User: An isoleucine on a helix offers a hydrophobic foothold in a site otherwise rich in charged residues. The target is a MaoC domain protein from Roseobacteraceae, and the binder is a 68-residue minibinder.

Target: MTQRYFEDLPIGFTYRSGEAELTREAIVKFAREWDPQPFHVDDAAAAESHFGTLIASGWHTLLIAFNLAMQSGVWDEASMGASGMDEVRWFLPAVPGDVIHVRAEVVTAERSKSRPDRGRVSFRNDVHRADGKRIASYIGNHLMKARGTSLA

Starting binder: MTIKEILSPDATAEEIRERLRREEGVVFRPPPDADGNPEPTENDVRWARLRYPELDEAEARRLYEALR

How do they meet?

Expert: Every structure and binding change here is a computer prediction, not a measurement. That isoleucine, target Ile64, lies against binder Val26 and Phe28. Their strand pairs with the target's strand at Glu19 and Glu21, while the binder's third helix brings Arg46 and Trp47 to the target stretch from Met70 to Glu77. This design is our first reference, and each step is compared with the best design so far.

User: What does p.Arg46Gly do in that helix?

Expert: The modelled interaction gets weaker, so the reference stays. Arg46 forms salt bridges with target Asp76 and Glu77. Glycine cannot, and it also tends to loosen helices, though the variant has no reliable placement to confirm either explanation.

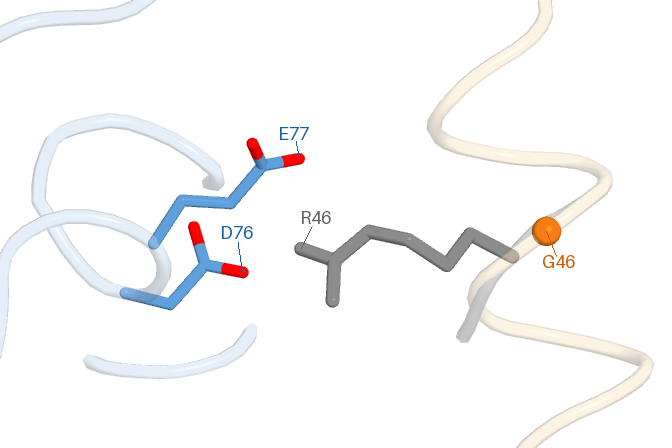
Binder p.Arg46Gly, old side chain in gray and new in orange, with target Asp76 and Glu77 in blue. Only one of the repeated predictions is pictured each time, with dashes for its possible hydrogen bonds; the text counts only contacts that most of the models share.

User: And p.Arg29Tyr/p.Pro38Gly, in the strand and following loop?

Expert: The modelled interaction becomes much stronger, making this the reference. Tyr29 keeps the backbone pairing with target Glu19, and trades arginine's salt bridges for packing against Glu19 and a hydrogen bond to Glu21. Binder Pro31 gains contact with target Gln71, while binder Trp47 leaves target Asp76. Position 38 makes no lasting contact, so tyrosine is the likelier cause, but it is not tested alone.

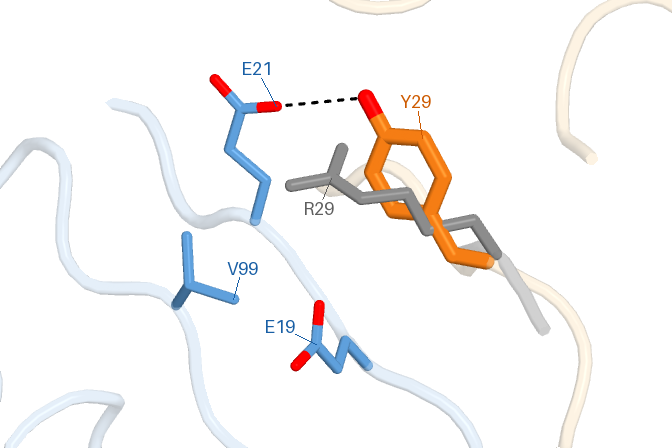
Binder p.Arg29Tyr with target Glu19, Glu21 and Val99.

User: What about p.Gly25Tyr/p.Tyr64Leu?

Expert: This weakens the modelled interaction greatly and is dropped. Binder Gly25, just before the strand, hydrogen-bonds through its backbone to target Thr23, and Tyr64 in the binder's fourth helix bonds to target Gln71. No dependable complex emerges, but a ring may crowd the first contact, and leucine cannot make the second.

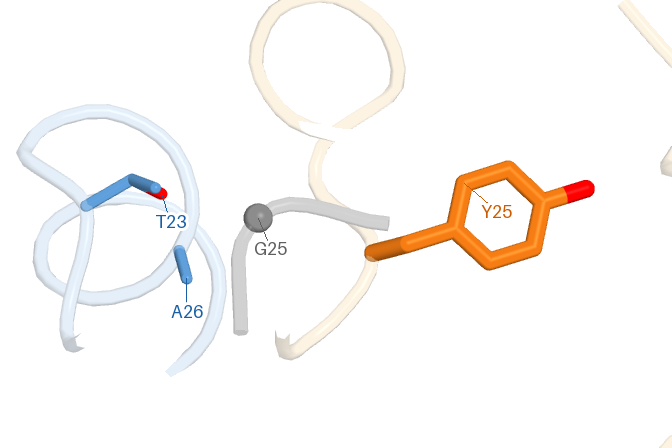
Binder p.Gly25Tyr with target Thr23 and Ala26.

User: How does p.Thr12Ser/p.Tyr29Arg/p.Gly38Pro/p.Ala48Leu fare?

Expert: The modelled interaction is far weaker, and the binder's position is uncertain. This step undoes the reference's mutations, removing the tyrosine that lies against target Glu19. Binder Thr12 and Ala48 have no steady target contact, so any effect there is presumably indirect.

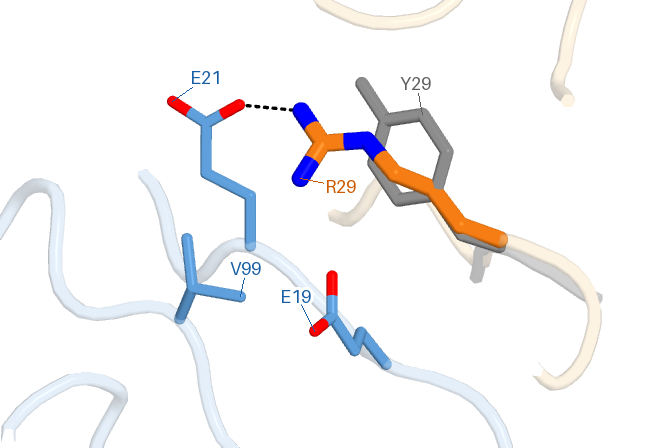
Binder p.Tyr29Arg with target Glu19, Glu21 and Val99.

User: Does p.Leu50Met, in the third helix, change anything?

Expert: The modelled interaction is essentially unchanged, so Leu50 stays. Leucine has no regular partner, methionine only grazes target Asp76, and binder Pro31 slips off target Gln71. The position seems peripheral.

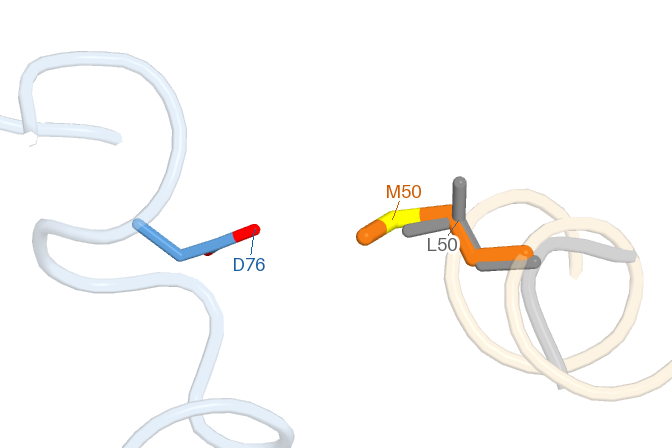
Binder p.Leu50Met with target Asp76.

User: What comes of p.Arg21Asp/p.Pro30Asn/p.Asn43Thr/p.Tyr64Ile?

Expert: A much weaker modelled interaction, with no convincing arrangement. Arg21, in the binder's second helix, forms a salt bridge with target Glu21, which aspartate would probably repel. Binder Asn43 and Tyr64 hydrogen-bond to target Gln71, while Pro30 only skims the target. The blame cannot be divided among them.

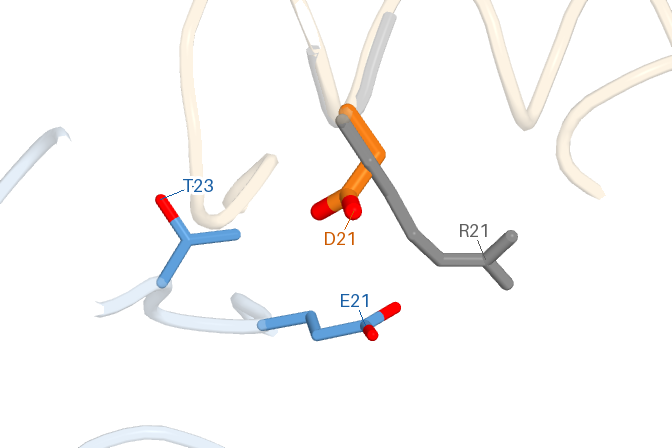
Binder p.Arg21Asp, laid onto the reference's pose, with target Glu21 and Thr23.

User: And p.Tyr29Arg/p.Pro31Ala?

Expert: The modelled interaction weakens sharply. Arg29 keeps the backbone pairing and forms a salt bridge with target Glu21, but lacks tyrosine's packing against Glu19. Loop position 31 shifts from target Gln71 and Ser72 to Ser17, and binder Arg21 loses its packing against target Glu21. Matching charge apparently does not make up for these losses.

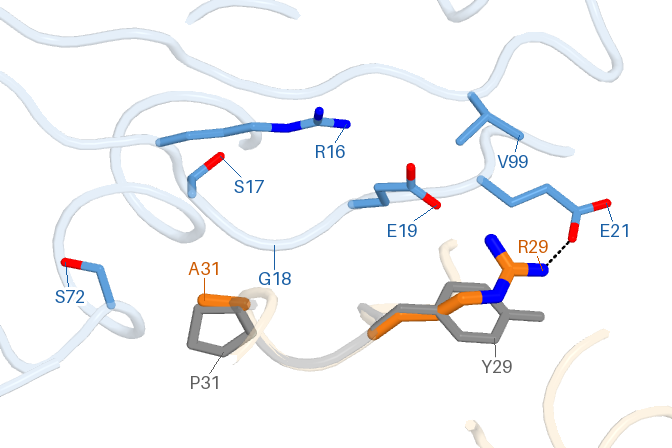
Binder p.Tyr29Arg/p.Pro31Ala with target Ser17, Glu19, Glu21 and Ser72.

User: What happens with p.Arg21Gly/p.Gly25Arg/p.Phe28Ile/p.Arg46Lys?

Expert: The modelled interaction gets far weaker, leaving no trustworthy placement. Binder Phe28 nestles among target Ala20, Ile64, Asn67 and Leu68, a patch that the shorter, branched isoleucine may fill poorly. The other mutations alter residues that hold target Glu21, Thr23, Asp76 and Glu77, so no single cause stands out.

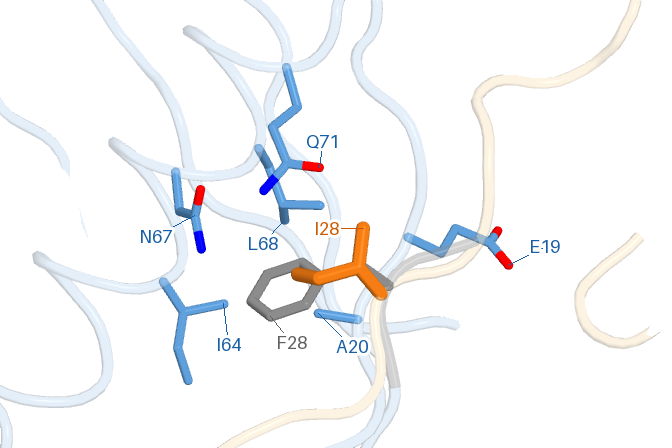
Binder p.Phe28Ile with target Ala20, Ile64, Asn67 and Leu68.

User: How about p.Val26Ala/p.Val27Glu, within the strand?

Expert: Here the modelled interaction is much weaker, and the complex is unresolved. Alanine offers less surface to target Ile64. Binder Val27 pairs its backbone with target Glu21, so glutamate would put like charges close together. Valine also favors strands more than either replacement does.

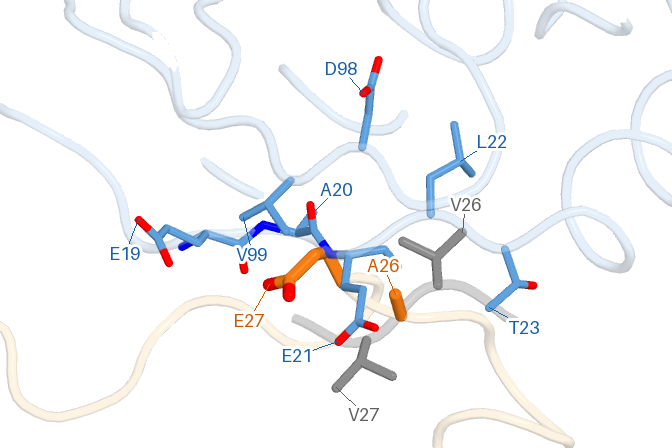
Binder p.Val26Ala/p.Val27Glu, laid onto the reference's pose, with target Glu19 through Thr23.

User: What does p.Ala34Gly/p.Asp35Ser/p.Glu39Asp/p.Asp44Tyr do?

Expert: It strengthens the modelled interaction and becomes the reference. None of the old residues has a steady target contact. Now Ser35 in the binder's loop rests against target Arg16 and pairs with its backbone, while Tyr44 in the third helix lies against target Gln71. Binder Asn37 gains hydrogen bonds to target Arg4 and Ser72. Binder Pro31 moves onto target Ser17, and it, Asn43 and Tyr64 let go of target Gln71. The wider footprint plausibly helps, though credit belongs to the whole set.

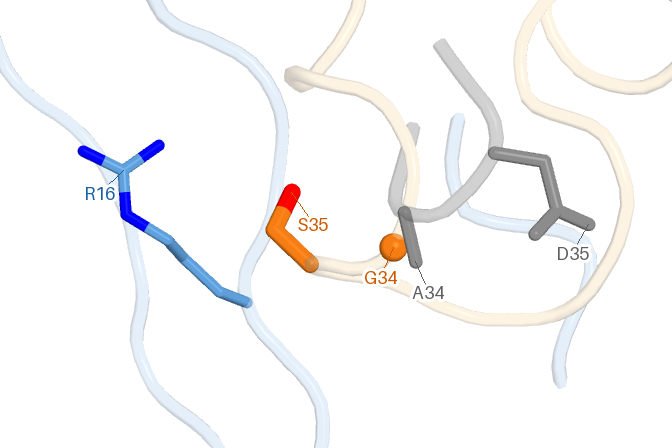
Binder p.Ala34Gly/p.Asp35Ser with target Arg16, the old binder laid onto the new pose.

User: And p.Arg46Pro?

Expert: The modelled interaction becomes far weaker. The salt bridges to target Asp76 and Glu77 vanish, and proline merely brushes target Met1. Binder Ser35 also loses its backbone bond to target Arg16, although binder Phe28 and Asn37 find new contacts. As with glycine here, lost charge pairing and a disturbed helix are both plausible causes.

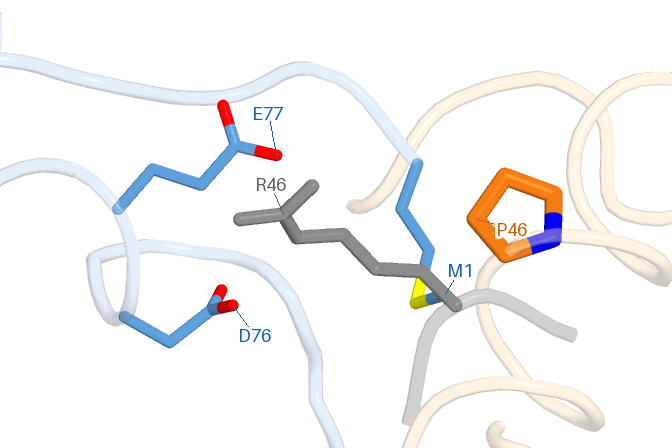
Binder p.Arg46Pro with target Met1, Asp76 and Glu77.

User: What follows from p.Arg21Lys/p.Ser35Trp/p.Arg46Trp/p.Trp47Thr?

Expert: A large weakening of the modelled interaction, with no clear docking position. Binder Trp47 hydrogen-bonds to target Asn67 and spreads over Met70 and Gln71, a span threonine is probably too small to cover. Position 46 also loses its charge, and the binder's partners for target Glu21 and Arg16 change, so any of these could contribute.

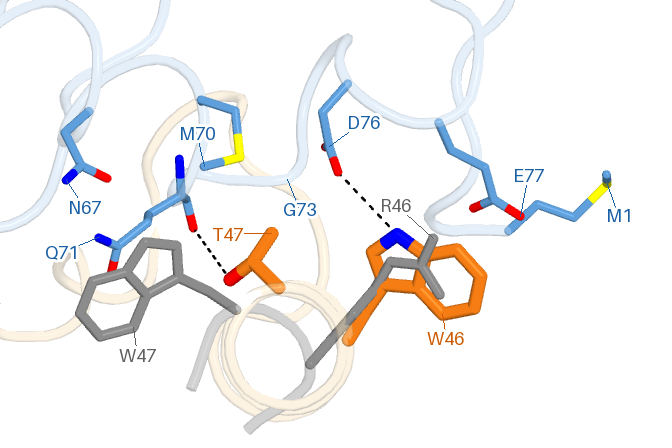
Binder p.Arg46Trp/p.Trp47Thr with target Asn67, Met70, Gln71, Asp76 and Glu77.

User: How does p.Arg21Thr/p.Tyr29Arg compare?

Expert: Its modelled interaction is weaker than the reference's. Thr21 gives up the salt bridge to target Glu21 and hardly reaches Thr23. Arg29 bridges to that glutamate but loses the packing against target Glu19, while binder Pro32 gains contact with target Arg16. Each return to Arg29 accompanies a decline, which suggests a preference for tyrosine, although other mutations always come along.

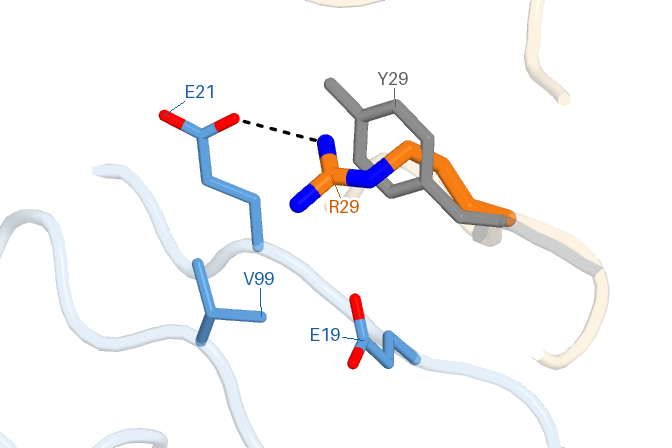
Binder p.Tyr29Arg beside target Glu19, Glu21 and Val99.

User: What about p.Val26Arg/p.Phe28Leu?

Expert: The modelled interaction weakens greatly, and the binder cannot be placed with confidence. Both original residues cover target Ile64. A charge beside that hydrophobic patch, a smaller side chain within it, or both may spoil the fit.

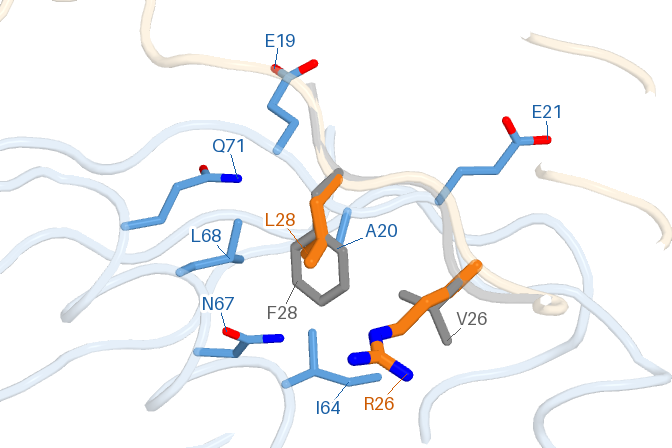
Binder p.Val26Arg/p.Phe28Leu with target Ala20, Ile64, Asn67 and Leu68.

User: And p.Pro32Tyr/p.Asn43Leu/p.Arg46Lys/p.Trp47Gln?

Expert: This step gives a much weaker modelled interaction and no settled complex. Leucine cannot reproduce the side-chain hydrogen bond from binder Asn43 to the backbone of target Ser72, and glutamine lacks tryptophan's broad face. Lysine keeps the charge with a different shape, while binder Pro32 has only a glancing contact with target Arg16 to lose. Their effects cannot be separated.

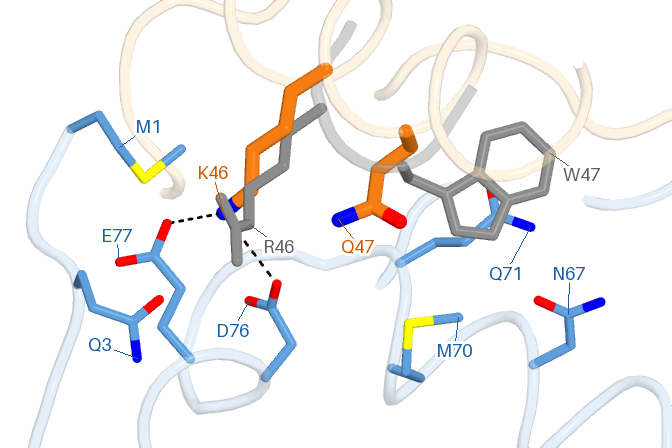
Binder p.Arg46Lys/p.Trp47Gln with target Asn67, Met70, Gln71, Asp76 and Glu77.

User: What does p.Pro31Ala do alone?

Expert: The modelled interaction gets stronger, and this becomes the reference. Proline presses against target Ser17 and Gly18, whereas alanine only brushes that area, and neighboring binder Pro32 settles against target Arg16. A more flexible loop may seat better, though the contacts do not fully explain the gain. This hints that Arg29 caused the decline of p.Tyr29Arg/p.Pro31Ala, but the loop differed then.

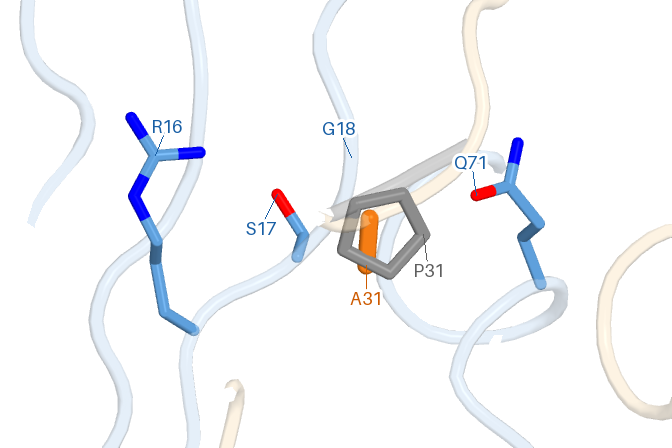
Binder p.Pro31Ala with target Arg16, Ser17, Gly18 and Gln71.

User: And p.Ala31Lys at the same position?

Expert: The modelled interaction is far weaker, so alanine stays. Lysine leans on target Ser17, but binder Ser35 loses its hold on target Arg16, and binder Arg46 loses its salt bridge to target Glu77. A long, positive side chain near the target's arginine may displace the loop.

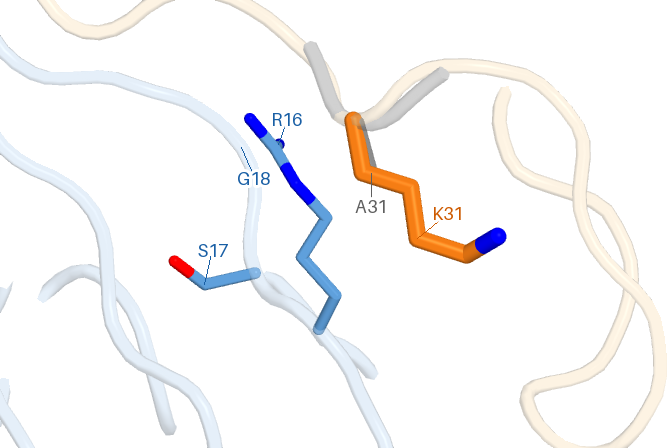
Binder p.Ala31Lys with target Arg16, Ser17 and Gly18.

User: Which design is best overall?

Expert: The one carrying p.Arg29Tyr/p.Pro31Ala/p.Ala34Gly/p.Asp35Ser/p.Pro38Gly/p.Glu39Asp/p.Asp44Tyr. Its modelled interaction is much stronger than the starting binder's, and its interface is predicted with confidence.

Final binder: MTIKEILSPDATAEEIRERLRREEGVVFYPAPDGSGNGDPTENYVRWARLRYPELDEAEARRLYEALR

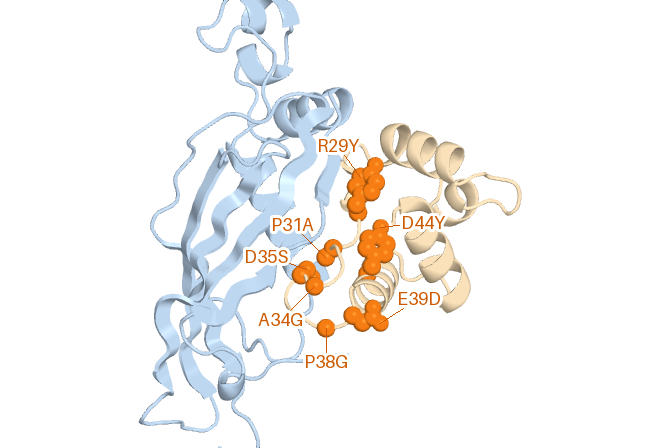
The final complex, with the target pale blue, the binder pale orange and side chains that differ from the start as orange spheres.

User: What does this target want from a binder?

Expert: The predictions favor a binder strand paired with target Glu19 and Glu21, preceded by a compact Gly25 against target Thr23. On that strand they favor hydrophobic Val26 and aromatic Phe28 over target Ile64, and Tyr29 across the glutamates. Binder arginines at 21 and 46 suit target Glu21 and the Asp76 and Glu77 pair, respectively, while the binder's aromatic Tyr44 and Trp47 cover the helix around target Gln71. In the binder's loop, they favor a small Ala31, with Pro32 and Ser35 meeting target Arg16 and polar Asn37 reaching target Arg4.

They disfavor glycine or proline at binder position 46 and lysine at 31. Less certainly, because these mutations come in groups, they disfavor bulk at 25, charge at 26 or 27, smaller residues at 28 or 47, and giving up Arg21 or Tyr29.